The target was an RNase H type-1 domain-containing protein from Araneidae, the orb-weaver spiders, and the sequence used may cover just one domain of it. The binding site combined a stretch of beta strand, where a partner can hydrogen bond directly to the backbone, with the helices and loop beside it.

Target sequence: MEIYTDGSAMDGRYGSGLVVLYYGQKIHSEMRRLEDYASVYQAELVAIHMALTWSLSLKEVTSINLYSDSRSALQALADPSNTSELVLEVKRIRELEIARRLVFLHWVKAHVGYLGNELADESAKEATKLNNVGGTWKKPRSRISKT

The binder was an antibody Fv, made of a heavy and a light variable domain: VH: QVQLQESGPGLVAPSQSLSITCTVSGFSLTYYSVNWVRQPPGKGLEWLGMIHGSGGTSYNSALKSRLSISKDNSKSQVFLKMNSLHTDDTARYYCARTERQSIDYWGQGTTVTVSS VL: DIVLTQSPASLSASVGETVTITCRASGNVINYLAWYQQKQGKSPQLLVYYANNLADGVPSRFSGSGSGTQYSLKINSLQPDDFGSYYCQHSIDTYTFGGGTKLEIK

Computed backbone of the complex, before any changes:
């Protein structure tokens, strides 16, 4: 089972998207608009969180392969000293998944023709056009304003 | 005891917006997905969309431009908004929980009539 | 999107009979198919998930089968409480329902 995740920014809006492929067939997709004070990095982490949260509902799947084009998101998840709230939440969900099945995180180069990555990018861009924000996360440290 | 209960306006004029609230109990919105499904009088079921535990959404592609699904985890509430109503949007509207890629618990539904 | 076609659209049967309702998908749904029962004036109820697993509390006279693009719901030894409408539904990307089958007692 292959899960592709992506984050996008368009016109000051941020979106997270994912697509699930099983034997080459799209079986699931999600999109979520983030707060206008988010970042692309945060959108990438939220997309991974969405993917891992969805896969917790699966019973008969022994392994998942999750693909992201964000080196910084994957590096943050691999860094045991990273304690940002969003990173910790993604790590917590990942630990729940590892208890149930094999979980592999992969980096892929963006915009080089991987069908799943292109579909996930499209989902993330569509998410920026949603009318409502799909939940709340605290502002990223780089976005905390003095106002 | 898993429960879902819809609360809606009953009667709405065409071209206006529909807002329905689903109040849930017996499970956490942070771990379960909730669907919106409608049924016009004497007709079959039509899936509208869903909001996942993560806050991600999925929509019926034909209705996506008019739909917005959101939630408040702390209040155990899920919200459906549909804009630009037509008389053929008259239906019974259900919220319903997903488990195992299927809909295991349904609310009683609320009837919405779109009429001038 | 994958379209589901249910047949028959309506069915009359007697108590004690065995009936089969079919659901054909326009594309492979890889067993991501559920069956629901809806009695008049009531909410739908889950009968079968993942093609052939009975939901909790569903009598063993109900069974689901099939794979790929063709699925069936079988009801052995029909009881008076079994009449109503039946819907199949796939969960491939979207949650699309079949058109329904109305089961009436003769």
């Amino acid at each position: 089972m292959e899960i592709y995740t992506d984050g996008s920014a368009m016109d000051g809006r941020y979106g997270s998207g994912l697509v699930v492929l099983y034997y080459g067939q799209k079986i699931h997709s999600e999109m979520r608009r983030l707060e206008d004070y988010a970042s692309v990095y945060q959108a990438e982490l939220v997309a991974i969180h969405m993917a891992l949260t969805w896969s917790l509902s699966l019973k008969e799947v022994t392994s998942i392969n999750l693909y992201s084009d964000s080196r910084s998101a994957l590096q943050a998840l691999a860094d045991p000293s990273n304690t940002s709230e969003l990173v910790l939440e993604v790590k917590r969900i990942r630990e729940l998944e590892i208890a149930r099945r094999l979980v592999f995180l992969h980096w892929v180069k963006a915009h080089v023709g991987y069908l799943g990555n292109e579909l996930a990018d499209e989902s993330a861009k569509e998410a920026t056009k949603l009318n409502n924000v799909g939940g709340t996360w605290k502002k990223p440290r780089s976005r905390i304003s003095k106002t | 005891q898993v429960q879902l209960q819809e609360s809606g306006p009953g009667l709405v004029a065409p071209s206006q917006s529909l807002s329905i609230t689903c109040t849930v109990s017996g499970f956490s919105l942070t771990y379960y997905s909730v669907n919106w499904v409608r049924q016009p009088p004497g007709k079959g079921l039509e899936w509208l969309g869903m909001i996942h535990g993560s806050g991600g959404t999925s929509y019926n592609s034909a209705l996506k431009s008019r739909l917005s699904i959101s939630k408040d985890n702390s209040k155990s509430q899920v919200f459906l908004k549909m804009n630009s109503l037509h008389t053929d949007d008259t239906a019974r509207y259900y919220c319903a929980r997903t488990e195992r890629q299927s809909i295991d618990y349904w609310g009683q539904g609320t009837t919405v009539t779109v009429s001038s | 999107d994958i379209v589901l076609t249910q047949s028959p659209a309506s069915l009359s049967a007697s108590v004690g009979e065995t009936v089969t309702i079919t659901c054909r998908a326009s594309g492979n749904v890889i067993n991501y198919l559920a069956w629901y029962q809806q009695k008049q004036g009531k909410s739908p109820q889950l009968l079968v998930y993942y093609a052939n697993n009975l939901a909790d509390g569903v009598p063993s006279r109900f069974s689901g089968s099939g794979s790929g693009t063709q699925y069936s719901l079988k009801i052995n030894s029909l009881q008076p409480d079994d009449f109503g409408s039946y819907y199949c539904q796939h969960s491939i990307d979207t949650y699309t329902f079949g058109g329904g089958t109305k089961l009436e007692i003769k």

Positions are numbered sequentially along each chain rather than by an antibody scheme. All structures and changes in binding were computed, and none was measured in the lab. Each mutant was made from, and compared with, the best design so far, called the parent.

The first mutant, T to P at position 57 of the heavy chain, gave a large predicted loss. In the parent, this CDR-H2 threonine hydrogen bonded to the backbone of target M31, partly through its own backbone. Proline lacks both a hydroxyl and an amide hydrogen, and it restricts the shape of a loop, which may be why the mutant could not be placed reliably on the target.

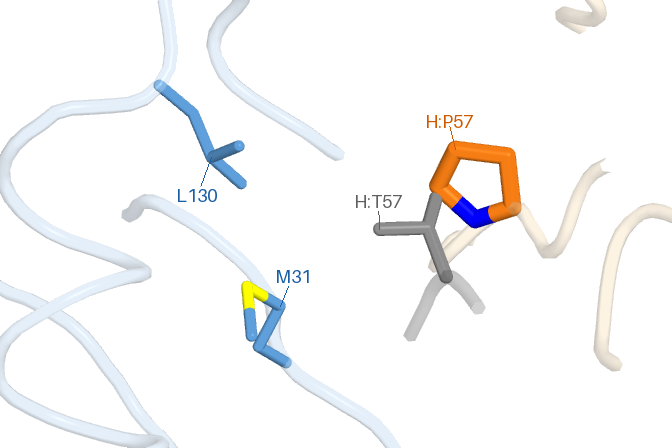
T to P at heavy position 57, with the old side chain in gray, the new one in orange, and target M31 and L130 in blue. Dashes in these pictures mark polar contacts in a single prediction; only those that persist from model to model count as bonds in the text.

Replacing D with E at position 93 of the light chain was computed to be unfavorable. The CDR-L3 aspartate had formed a salt bridge with target K26, paired its backbone with that of target I27, and hydrogen bonded to target S29. Glutamate kept the K26 and I27 interactions but lost those with S29, probably because its extra carbon put the acid out of position. New hydrogen bonds elsewhere, from heavy Y31 to target R92 and heavy S54 to target E30, did not compensate.

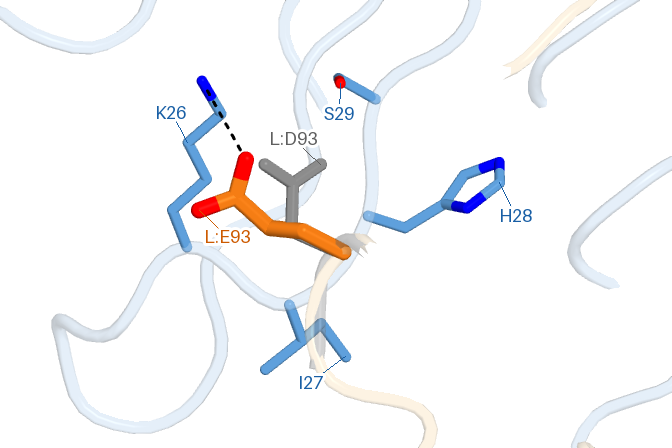
D to E at light position 93, beside target K26, I27, H28 and S29.

A mutant combining S to R at heavy position 54 with D to R at light position 93 ranked far lower. The small serine had rested against target M50 and T53 and made a backbone hydrogen bond with target R32. No dependable complex emerged, but arginine plausibly crowded that spot, while at light 93 it would have set a positive charge against target K26.

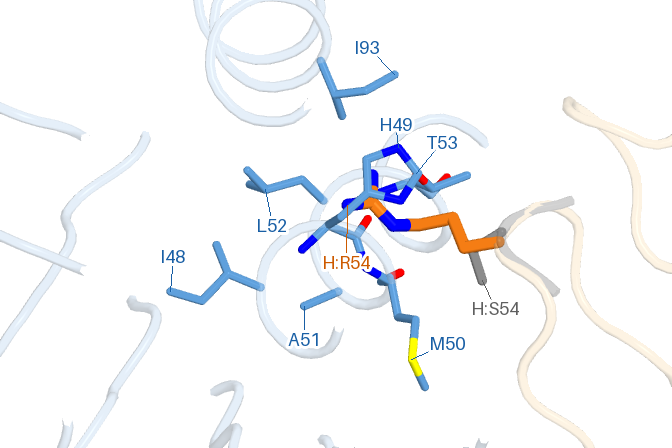
S to R at heavy position 54, overlaid on the parent's pose near target H49, M50, T53 and I93.

With S to K at heavy position 54 and S to H at light position 91, the predicted effect was strongly negative. Light S91 had only grazed target I27, and the mutant's binding mode was too uncertain to interpret. A long, positive side chain at heavy 54 was again a suspect, although the bulkier histidine could also have been responsible.

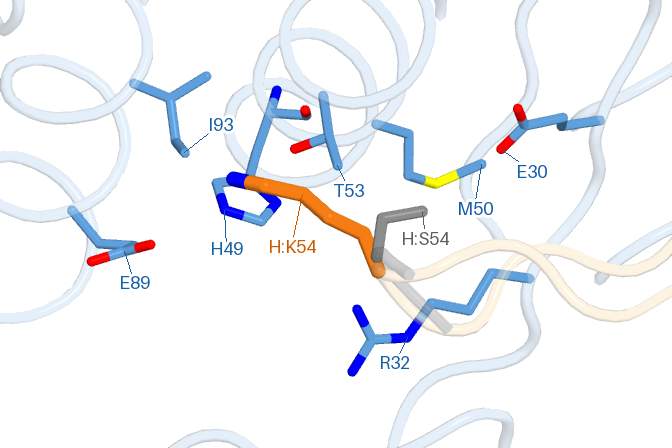
S to K at heavy position 54, superimposed on the parent's pose among target E30, R32, M50 and T53.

G to A at heavy position 53, together with Y to F at light position 32, produced a predicted gain. Neither original residue had held a steady contact. The alanine now brushed target T53, the phenylalanine lay against target I27, and heavy S54 gained a hydrogen bond to target E30. Removing the tyrosine hydroxyl may have let the ring settle against the nonpolar isoleucine, though neither replacement was tested alone. Both were carried into the new parent.

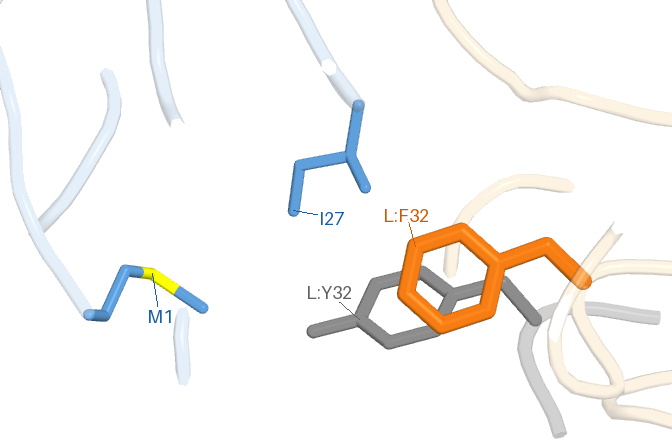
Y to F at light position 32, with target M1 and I27.

The next mutant carried G to R at heavy position 55, T to S at heavy position 57 and I to A at light position 92, and it ranked far worse. Where glycine had made only faint contact, the arginine pressed against target R32, bringing like charges together. Serine kept the backbone pairing with target M31 but lost threonine's additional hydrogen bond, and alanine scarcely reached target I27, which isoleucine had covered. Any of these could have contributed.

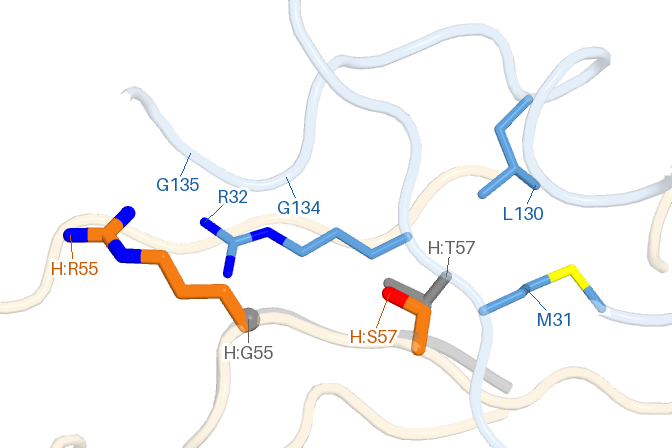
T to S at heavy position 57 and G to R at heavy position 55, near target M31, R32, L130 and G134.

Combining S to N at heavy position 33, I to V at light position 30 and I to F at light position 92 was computed to be highly unfavorable. Heavy S33 had no stable contact in the parent, whereas light I30 and I92 leaned on target Y22 and I27, respectively. Shrinking one isoleucine and enlarging the other may have spoiled a close hydrophobic fit, but there was no trustworthy pose to confirm it.

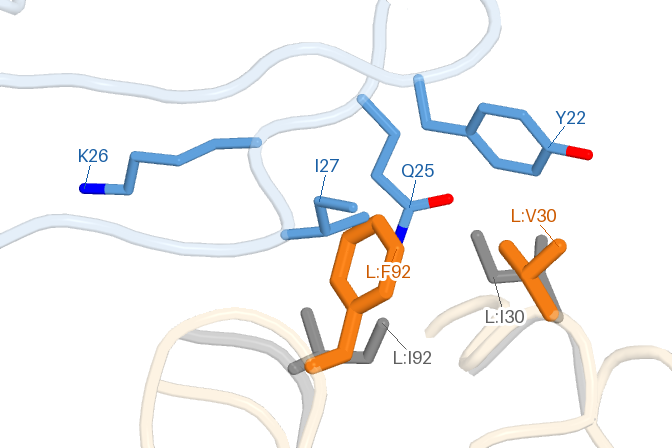
I to F at light position 92 and I to V at light position 30, laid onto the parent's pose beside target Y22, Q25, K26 and I27.

R to K at position 100 of the heavy chain left the ranking essentially unchanged. This CDR-H3 residue sat near target K59, and exchanging one positive side chain for another preserved the like-charge pairing. The parent was retained.

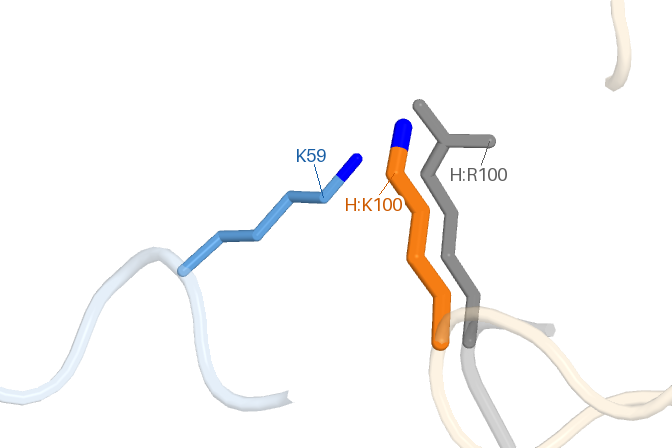
R to K at heavy position 100, next to target K59.

S to I at heavy position 54, I to V at light position 92 and D to V at light position 93 together brought a large predicted loss. No convincing arrangement of the complex was found. The new side chains at heavy 54 and light 93 were nonpolar, so the likely costs included the serine's hydrogen bond to target E30 and the aspartate's polar links to target K26 and S29.

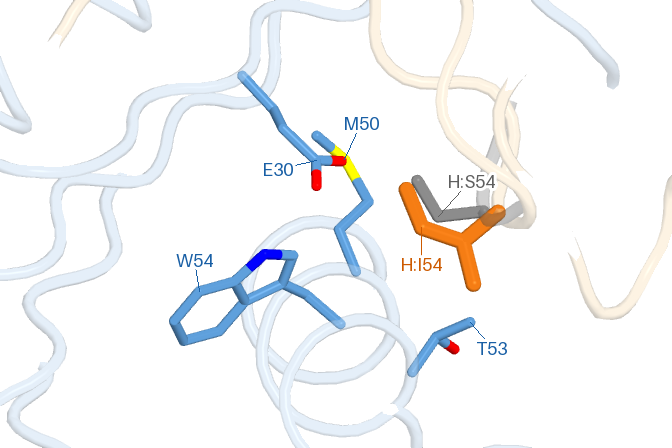
S to I at heavy position 54, overlaid on the parent's pose with target E30, M50, T53 and W54.

Another mutant joined H to R at heavy position 52, G to Q at heavy position 55 and D to M at light position 93, and it ranked much lower. The histidine had nestled against target H28 and E30, and the glycine had skimmed target R32. With the mutant's placement unresolved, crowding in CDR-H2 and the missing acid at light 93 both remained possible causes.

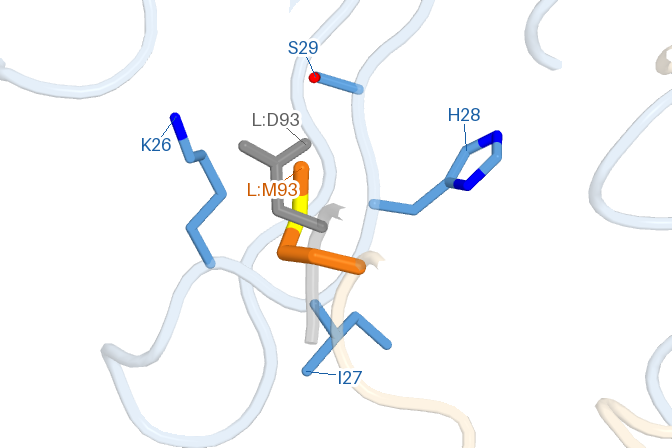
D to M at light position 93, alongside target K26, I27, H28 and S29.

For R to K at heavy position 100 paired with S to T at light position 91, the predicted effect was about neutral. The lysine again stayed near target K59, and threonine, like serine, made only glancing contact with target I27. The parent stayed as it was.

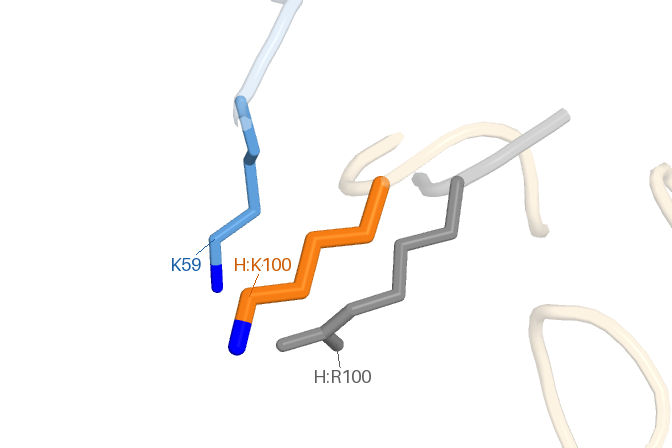
R to K at heavy position 100, shown with target K59.

A heavy-chain mutant with Y to H at position 32, G to S at position 56 and R to K at position 100 ranked higher. Heavy 32 made no steady contact before or after, but heavy S56 hydrogen bonded to target E30, which glycine had only brushed. The antibody also shifted on the target. Heavy K100 now paired its backbone with that of target S57 and lay along target K59, heavy Y31 reached target L56 and R92, and heavy Q101 met target L58. In exchange, heavy S54 left target T53, and heavy T57 lost its hydrogen bonds to target M31.

Since the lysine had been neutral earlier, the serine's new hydroxyl was a plausible trigger for the shift, but the histidine or the combination could also have mattered. All three replacements passed into the new parent.

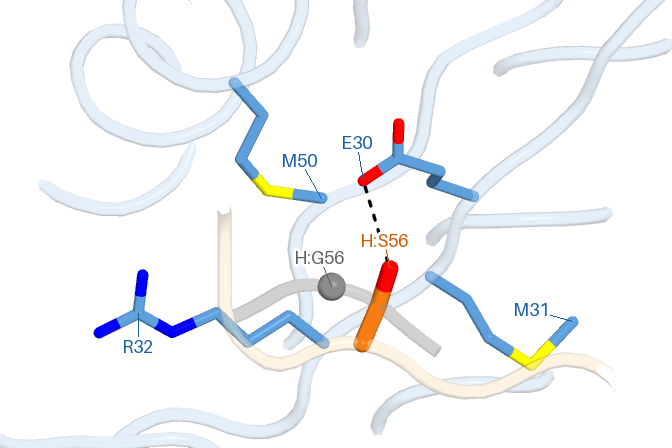
G to S at heavy position 56, among target E30, M31, R32 and M50.

V to I at position 29 of the light chain was computed to be favorable. Valine had no consistent contact, and isoleucine only just reached target Q25, which hardly explained the result. The extra carbon may have steadied CDR-L1, where neighboring residues engaged the target. This mutant became the parent.

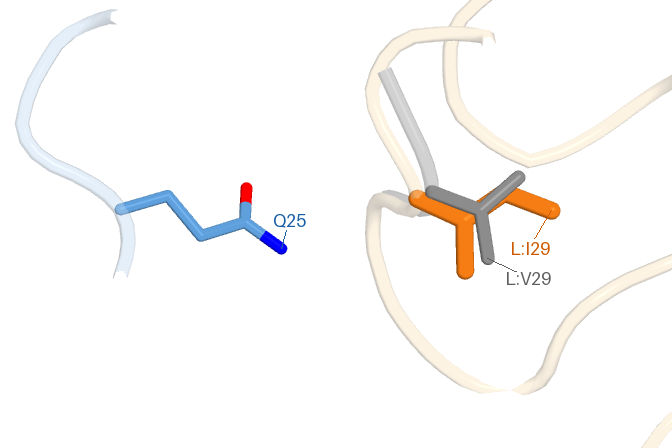
V to I at light position 29, near target Q25.

E to F at heavy position 99, K to R at heavy position 100 and I to V at light position 29 gave a mutant that ranked worse. Phenylalanine rested on target S57, as glutamate had. Arginine kept the backbone bond to target S57 and the salt bridge that lysine made with target E60 in this parent, but lost the close fit against target K59 and E60. Valine gave up the faint contact with target Q25 and undid the previous favorable replacement, which probably accounted for part of the decline.

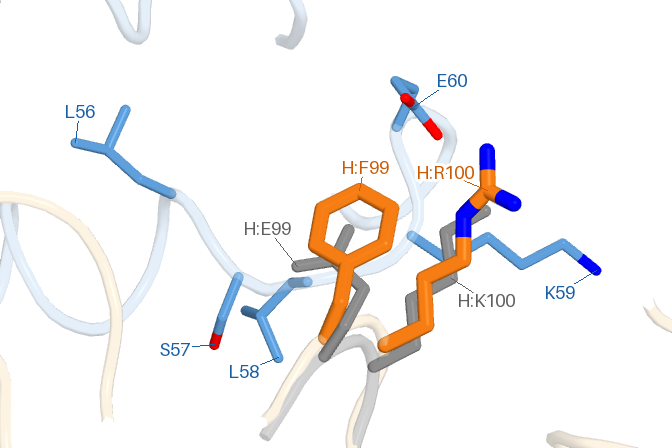
K to R at heavy position 100 and E to F at heavy position 99, facing target L56 through E60.

The best design therefore carried heavy H32, A53, S56 and K100, along with light I29 and F32. It ranked far higher than the starting antibody, and its interface was predicted with confidence.

Final sequence: VH: QVQLQESGPGLVAPSQSLSITCTVSGFSLTYHSVNWVRQPPGKGLEWLGMIHASGSTSYNSALKSRLSISKDNSKSQVFLKMNSLHTDDTARYYCARTEKQSIDYWGQGTTVTVSS VL: DIVLTQSPASLSASVGETVTITCRASGNIINFLAWYQQKQGKSPQLLVYYANNLADGVPSRFSGSGSGTQYSLKINSLQPDDFGSYYCQHSIDTYTFGGGTKLEIK

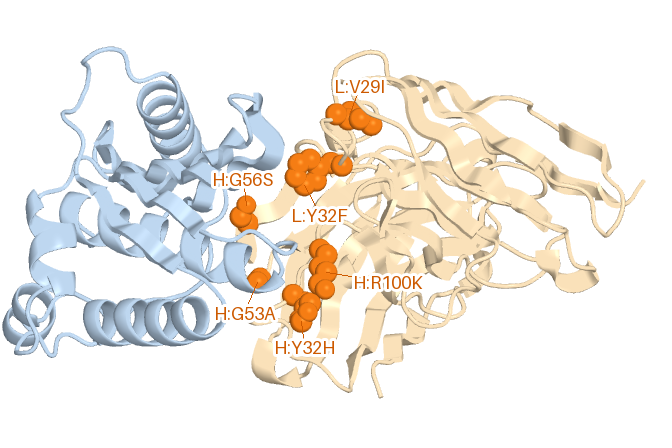
The whole final complex, with the target in pale blue, the binder in pale orange and the side chains that differ from the start as orange spheres.

Taken together, the predictions favored a binder that hydrogen bonded along the target's strand and covered the nonpolar patch next to it. On the light chain, that meant aspartate at 93, with the charge to pair with target K26 and the length to meet target S29. It also meant isoleucine at 30 and 92 and phenylalanine at 32 over target Y22 and I27, with isoleucine preferred to valine at 29.

On the heavy chain, the favored pattern was histidine at 52 and small, polar serines at 54 and 56 around target E30. Tyrosine at 31 reached the target's helices, while lysine at 100 and glutamine at 101 engaged target S57 through E60 in the shifted pose.

The predictions argued most directly against proline at heavy 57 and a longer acid at light 93. They also disfavored bulky residues at heavy 54 or 55, a positive charge beside target R32, resizing light 92 and removing the acid at light 93, although those warnings came only from mutants with several replacements.